# Side-chain swaps in a minibinder for a Sinosporangium protein

The target is a Sinosporangium protein of the polyketide cyclase / dehydrase and lipid transport family.

Target sequence: MDSASQGAADLLTGLGQAAVRFGNVGRAVHQAHQPFVRWEPFSRLSRSGVATGMVFVLPDGREVCFEVGVAMDGQGFRVRGEVSDEGERLVELPVSDTANVRECLVVLRAYVGEVTGPARRILDERMAALHEPD

Starting binder: MSSSSSSESLSSSEFEEFKRLLRDSFREIAREAGLDVEVDGDGDYIIFYGDAEYLERLYEVLARRLQ

Backbone model:
Amino acid sequence: MDSASQGAADLLTGLGQAAVRFGNVGRAVHQAHQPFVRWEPFSRLSRSGVATGMVFVLPDGREVCFEVGVAMDGQGFRVRGEVSDEGERLVELPVSDTANVRECLVVLRAYVGEVTGPARRILDERMAALHEPD
Amino acid sequence: MSSSSSSESLSSSEFEEFKRLLRDSFREIAREAGLDVEVDGDGDYIIFYGDAEYLERLYEVLARRLQ
């Protein structure tokens, strides 16, 4: 197996681990607030990069999304992380440049951790607001 | 045999090959695992859906198959 194939496998494995961590956040919020309409992991690949995340569809139809990604449109691996609500970025981590897959995965794992706290808080707030009695 | 490489740039062709391998590996593994994969009309996106425990299993299989 050549070095490019090993790097691709490592990156895909890291994305899977990120998706599991996002799923754990969703599971906790789902249990605390019941119910989401729908929540599911996704992964996107394009010519310019790869991302993985979770989409949570709340009872009012609003979509909250957690996402980390790696842009490869230059000569390196640029790591991103965000939380959005109906496409509006509520949390956006600084873009981090890395030179190789190993460094990229270290930052990616850190960014998953950085995103989950704010993401949990946003989901809790949105769900609590929906369940507020009149 | 050198093990040191603190900041090694990939050539444009190496980068394009890496991206192609990433896409091809993802499609092959997802198809073999029977997971839903959505590809848009120009083939630039692959959207992978599933619950998180199944995705972890998929990526573990991927890592083992590529070693």
């Amino acid at each position: 197996m050549d070095s490019a194939s090993q790097g691709a496998a490592d990156l895909l494995t890291g994305l899977g681990q990120a998706a599991v961590r996002f799923g754990n956040v969703g599971r906790a919020v789902h249990q605390a607030h019941q119910p989401f309409v729908r929540w599911e992991p996704f992964s996107r690949l394009s010519r310019s990069g790869v991302a993985t995340g979770m989409v949570f569809v709340l009872p009012d139809g609003r979509e909250v999304c957690f996402e980390v990604g790696v842009a490869m449109d230059g000569q390196g691996f640029r790591v991103r992380g965000e939380v959005s609500d109906e496409g509006e970025r509520l949390v956006e981590l600084p873009v981090s440049d890395t030179a190789n897959v190993r460094e990229c995965l270290v930052v990616l794992r850190a960014y998953v951790g950085e995103v989950t706290g704010p993401a949990r808080r946003i989901l809790d707030e949105r769900m609590a607001a929906l369940h507020e009695p009149d | 045999m050198s093990s040191s490489s603190s900041s090694e740039s990939l050539s444009s062709s190496e980068f394009e090959e890496f991206k192609r391998l990433l896409r091809d590996s993802f499609r092959e593994i997802a198809r073999e695992a029977g997971l839903d994969v959505e590809v848009d009309g120009d083939g630039d996106y692959i959207i992978f859906y599933g619950d998180a425990e199944y995705l972890e299993r998929l990526y573990e299989v991927l890592a083992r198959r590529l070693q």

All structures and binding outcomes here are computed predictions, not measurements.

## The binder's helices

Q: True or false: compared with the starting design, F18E with A52S changes predicted binding very little.

A: False; predicted binding deteriorates, and both swaps are dropped. They make the binder's first and second helices more polar, respectively. Neither design docks in a reliable position, so contacts cannot explain the loss or assign it to one swap.

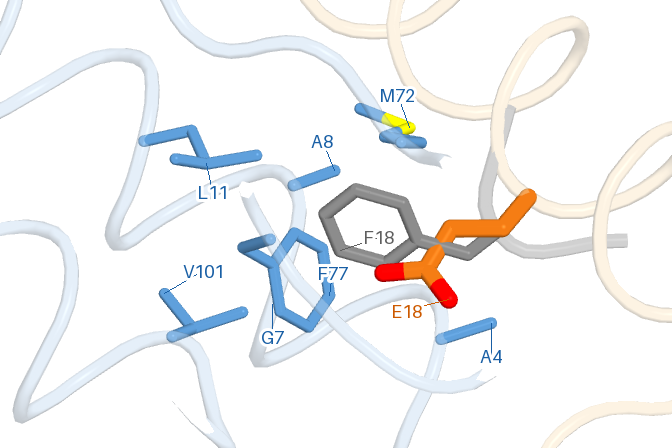
Binder swap F18E near target L11, M72 and F77, with the old side chain gray, the new one orange and target residues blue. The close-ups each come from a single predicted structure, whose polar contacts are dashed; only those that persist from model to model count as bonds in the text.

Q: Does A52V weaken or strengthen the binder's predicted grip?

A: Neither; the modelled grip is essentially unchanged. Valine adds nonpolar bulk to the second helix, but the binder's placement remains uncertain. Alanine stays.

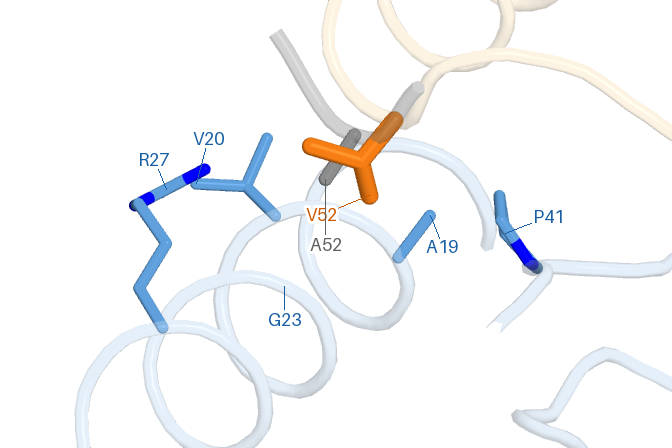
Binder swap A52V near target A19, V20 and P41.

Q: Predict the consequence of F15D for target engagement.

A: Engagement is predicted to stay about the same. Trading a ring for a negative charge in the first helix still yields no dependable docking, and the swap is set aside.

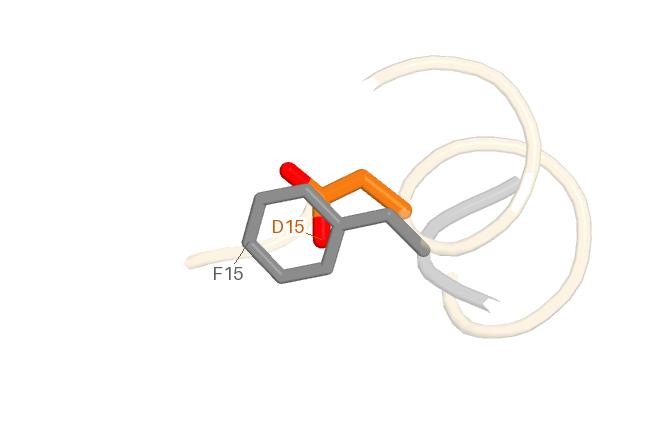
Binder swap F15D, with the old binder overlaid on the new pose and no target residue close enough to draw.

Q: Is the L66F variant likely to gain or lose affinity?

A: Likely neither; predicted affinity holds. A ring at the end of the second helix leaves the binding arrangement unresolved, so leucine remains.

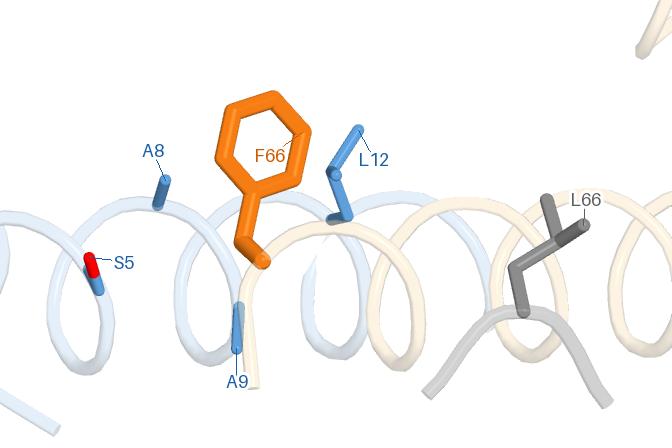
Binder swap L66F near target S5, A8, A9 and L12, with the old binder overlaid on the new pose.

Q: What do L21Q and Y59F together do to the strength of the complex?

A: They weaken it in the prediction, and neither is kept. The first helix gains a polar amide and the second loses a hydroxyl. Without a trustworthy pose, the cause is unclear.

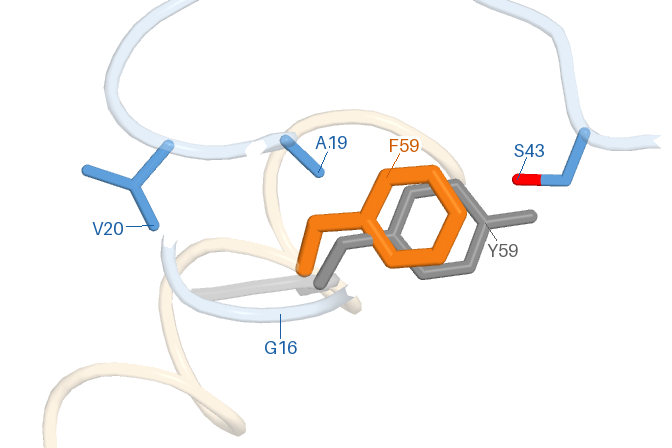
Binder swap Y59F near target G16, A19, V20 and S43, with the old binder overlaid on the new pose.

Q: True or false: A52L changes predicted binding very little.

A: True. Like valine, leucine at this second-helix position fails to settle the binder on the target. The starting sequence is still the best design so far.

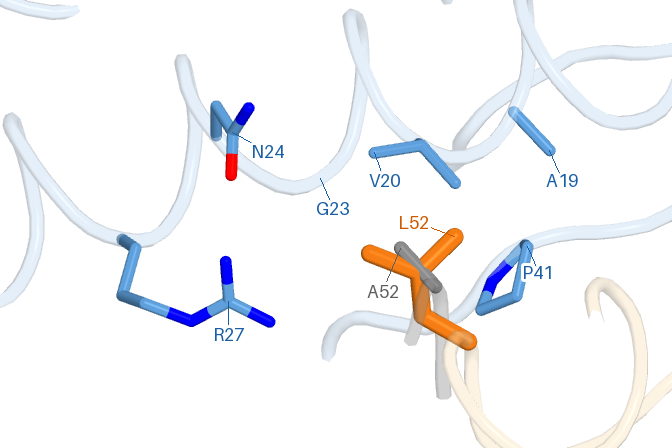
Binder swap A52L near target A19, V20, G23 and P41.

Q: Does F15M weaken or strengthen the predicted grip?

A: It greatly strengthens the modelled grip, and this becomes the best design so far. The binder now has a well-defined pose, with M15 in its first helix resting against target M72, G76 and F77. Methionine's flexible, nonpolar chain may fit this patch in a way that neither rigid phenylalanine nor charged aspartate can.

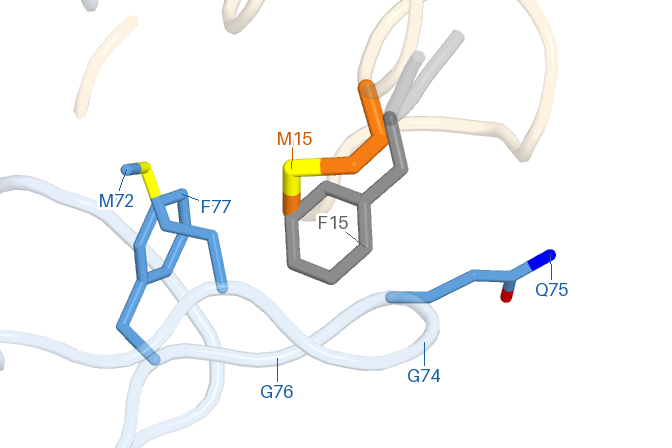
Binder swap F15M beside target M72, G76 and F77.

Q: Predict the consequence of E14K for target engagement.

A: Weaker engagement is predicted, so glutamate stays. Binder E14, in the first helix, only grazes target S3 and A4, and lysine grazes just A4. Nearby, binder S9 loses its hydrogen bond to the target's A99 backbone, while binder L10 and E17 lose contact with target S3 and A4, respectively. The charge reversal may unsettle this stretch indirectly.

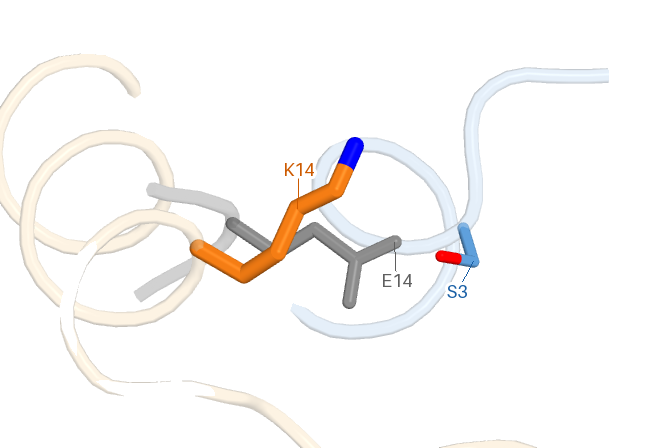
Binder swap E14K near target S3.

Q: Is the variant with E56R and Q67R likely to gain or lose affinity?

A: It is predicted to gain affinity, and both swaps are carried forward. Binder position 56, in the second helix, lies against target G16 and V20 before and after. At the binder's tail, R67 keeps glutamine's contact with target A9 and adds a salt bridge to D10 and a hydrogen bond to T13. Binder L66 also gains a backbone hydrogen bond to target S5. Pairing with the acidic D10 is a plausible benefit, but this step cannot separate the two swaps.

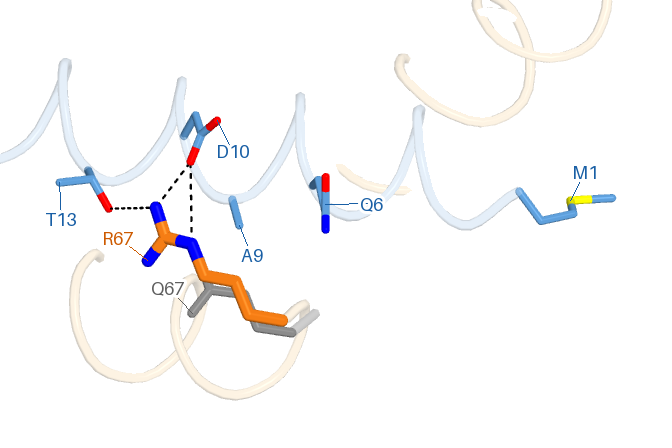
Binder swap Q67R beside target A9, D10 and T13.

## The strand edge and neighbouring helices

Q: What does G50R do to the strength of the complex?

A: It strengthens the modelled complex and is kept. Binder G50, in the loop after the second strand, makes a backbone hydrogen bond with target P41, which arginine merely brushes. Elsewhere, binder D40 gains a salt bridge with target R44, and binder D44 and L10 gain contact with target L45 and F77, respectively. Binder Y45 and I47 leave target R44, and binder I46 loses a backbone hydrogen bond with target L45. Any benefit seems to come from this rearrangement, since the arginine itself contacts so little.

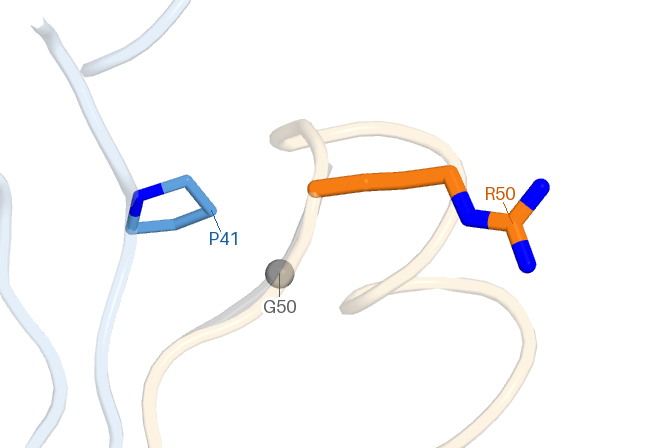
Binder swap G50R near target P41.

Q: True or false: compared with the best design so far, F26Y with Y59E changes predicted binding very little.

A: False; predicted binding deteriorates sharply, and both are discarded. In the binder's first helix, Y26 keeps phenylalanine's contacts with target L12 and L45 but loses V50. In the second, Y59 touches target L12, L15 and G16 and hydrogen-bonds to S43 and T52, whereas glutamate holds no lasting contact. The binder shifts, losing its D40 salt bridge to target R44. Placing a charge among leucines is probably costly, though the added hydroxyl could also contribute.

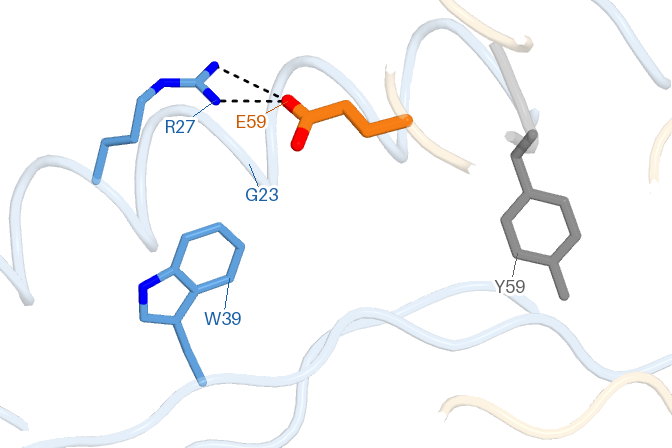
Binder swap Y59E with target G23, R27 and W39, the old binder overlaid on the new pose.

Q: Does Y49I weaken or strengthen the predicted grip?

A: It greatly weakens the modelled grip, so tyrosine stays. Binder Y49, on the second strand, covers target P41, F42 and S43 and hydrogen-bonds to S43. Isoleucine retains only the backbone hydrogen bond with P41. Binder Y59 and E60 also lose hydrogen bonds to target T52 and T13, respectively. The site appears to need tyrosine's broad ring, its hydroxyl, or both.

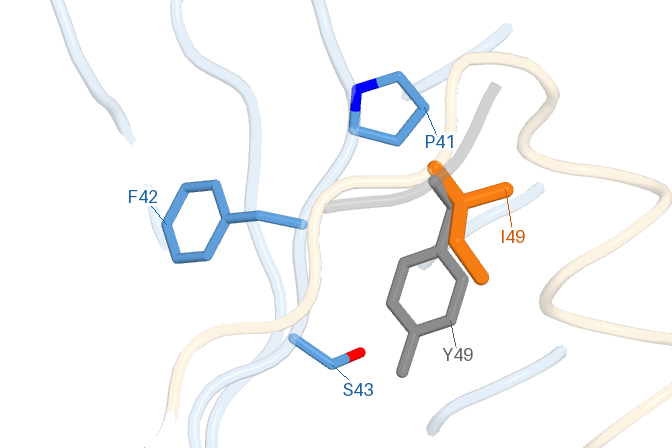
Binder swap Y49I beside target P41, F42 and S43.

Q: Predict the consequence of Y59L for target engagement.

A: Stronger engagement is predicted, making this the best design so far. Leucine keeps the second helix against target L12 and L15, giving up tyrosine's contact with G16 and its hydrogen bonds to S43 and T52. Binder Y45 gains contact with target L45. Those hydrogen bonds seem dispensable, and a compact nonpolar side chain may fit better. That would agree with the losses seen with phenylalanine and glutamate here, though each came with another swap.

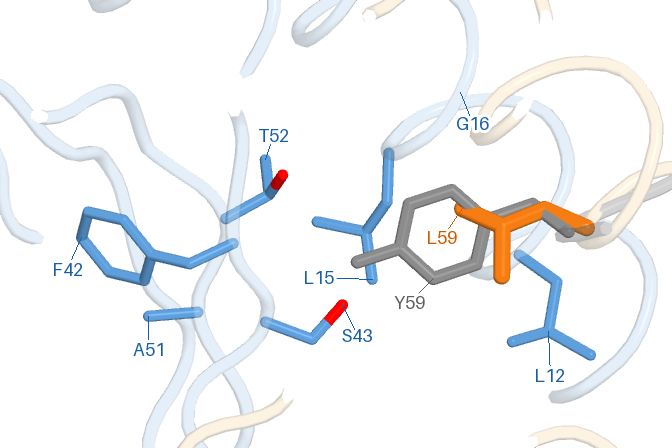
Binder swap Y59L among target L12, L15, G16, S43 and T52.

## The amino-terminal loop, helix faces and second strand

Q: Is the S6L variant likely to gain or lose affinity?

A: Likely neither; predicted affinity holds, and serine stays. In the binder's opening loop, S6 hydrogen-bonds to target D10 and to the backbones of V101 and R102. Leucine leans on D10 and V101 and keeps only the R102 backbone bond, while binder S7 gains a hydrogen bond to R102. The gains and losses may cancel.

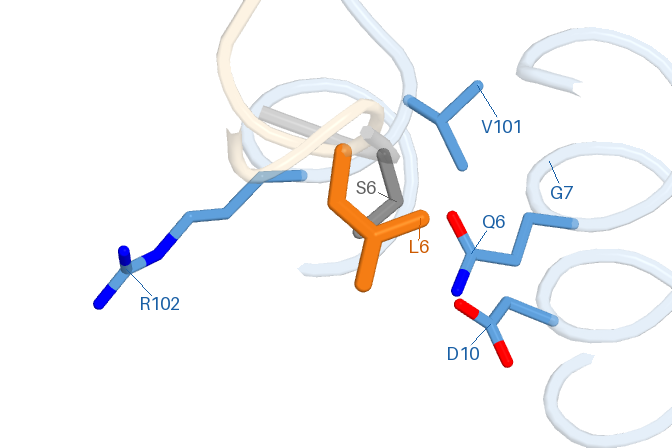
Binder swap S6L beside target D10, V101 and R102.

Q: What does L55K do to the strength of the complex?

A: It weakens the modelled complex severely and is dropped. Binder L55, in the second helix, sits against target A19. Lysine instead touches target V20 and hydrogen-bonds to N24, bringing its positive charge close to R27. The binder moves, losing contacts with target S3, A4 and A99. Charge repulsion and the loss of a nonpolar contact probably outweigh the new bond.

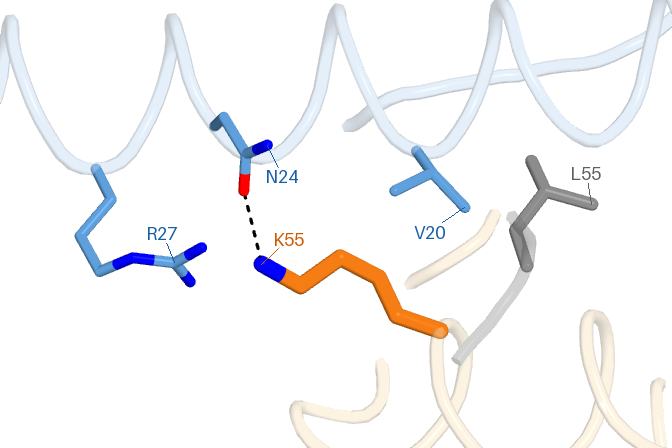
Binder swap L55K near target V20, N24 and R27, with the old binder overlaid on the new pose.

Q: True or false: S7N with F18L changes predicted binding very little.

A: True, and neither is kept. In the binder's opening loop, N7 preserves serine's backbone hydrogen bond to target N100 and adds a hydrogen bond to R102. In the first helix, L18 still meets target A4, G7, A8, L11, M72 and F77, but lacks phenylalanine's reach to V101. This pocket may tolerate a smaller nonpolar residue, or the two swaps may offset each other.

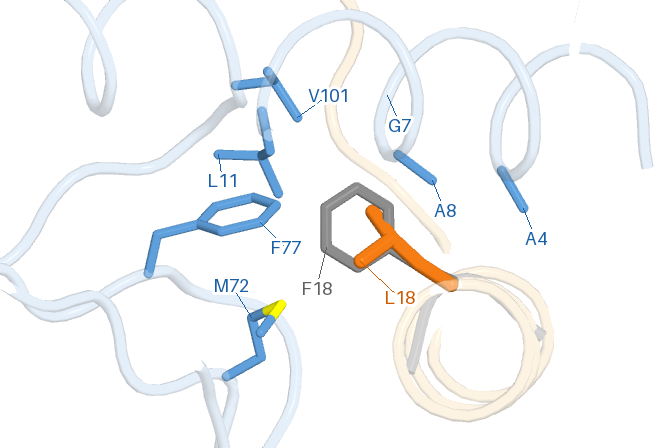
Binder swap F18L among target A4, A8, L11, M72, F77 and V101.

Q: Does R56K weaken or strengthen the predicted grip?

A: Neither; the modelled grip is essentially unchanged, and arginine remains. Both side chains lie from the second helix onto target G16 and V20, as glutamate did, suggesting that this contact relies on their carbon chains. Binder E60 loses its hydrogen bond to target T13 at no evident cost.

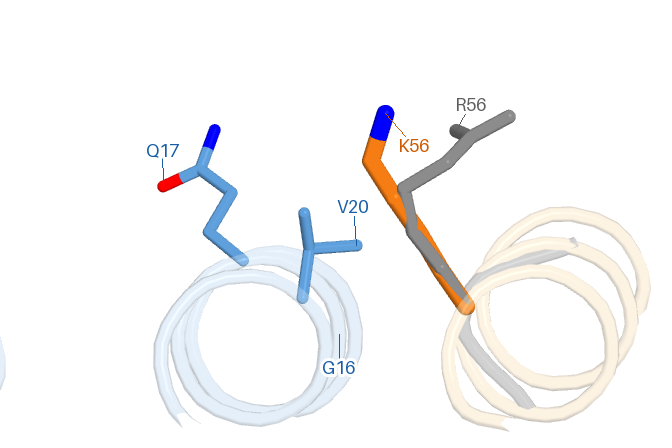
Binder swap R56K beside target G16, Q17 and V20.

Q: Predict the consequence of Y45N for target engagement.

A: Much weaker engagement is predicted, so tyrosine stays. Binder Y45, on the second strand, touches target L45 and shares a backbone hydrogen bond with it. With asparagine, the binder no longer docks reliably. Asparagine offers less nonpolar surface and tends to disfavor strands, so it may undermine both the contact and the strand pairing.

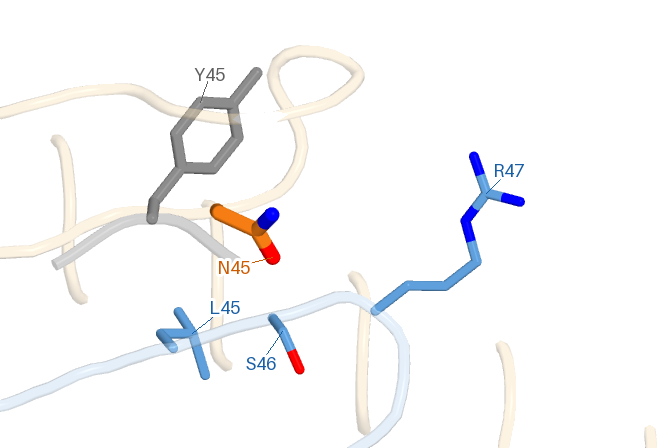
Binder swap Y45N near target L45, S46 and R47.

## The whole interface

The best design overall carries F15M, G50R, E56R, Y59L and Q67R, and is predicted to bind far better than the starting design.

Final binder: MSSSSSSESLSSSEMEEFKRLLRDSFREIAREAGLDVEVDGDGDYIIFYRDAEYLRRLLEVLARRLR

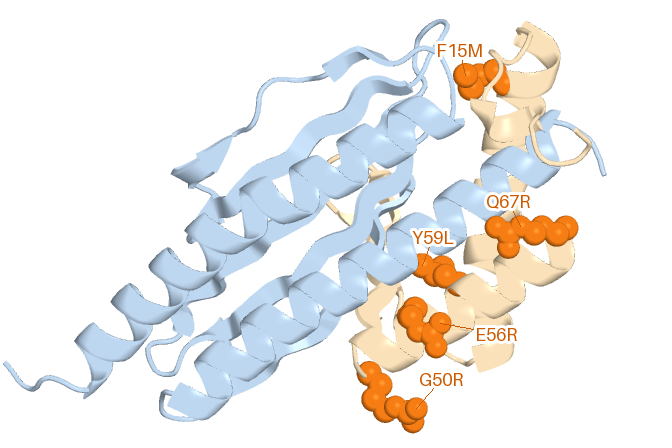
The final complex, with the target pale blue, the binder pale orange and side chains that differ from the start as orange spheres.

The predictions favor nonpolar side chains facing the target's first helix and the adjoining patch. Flexible methionine at binder position 15 suits target M72 and F77. Binder F18, L22 and F26 cover a surface that includes target A8, L11 and L12, while leucines at binder positions 55 and 59 meet target A19 and the L12/L15 pair, respectively.

Along target P41 to L45, they favor a backbone-paired binder strand with tyrosines at 45 and 49, followed by arginine at 50. Charges fit where they have partners: binder D40 and D44 with target R44, and binder R67 with target D10. Binder positions 6 and 56 allow some variation.

The predictions argue against replacing the strand tyrosines with smaller residues, placing lysine at binder position 14 or 55, and, less certainly, putting a charge at binder position 59.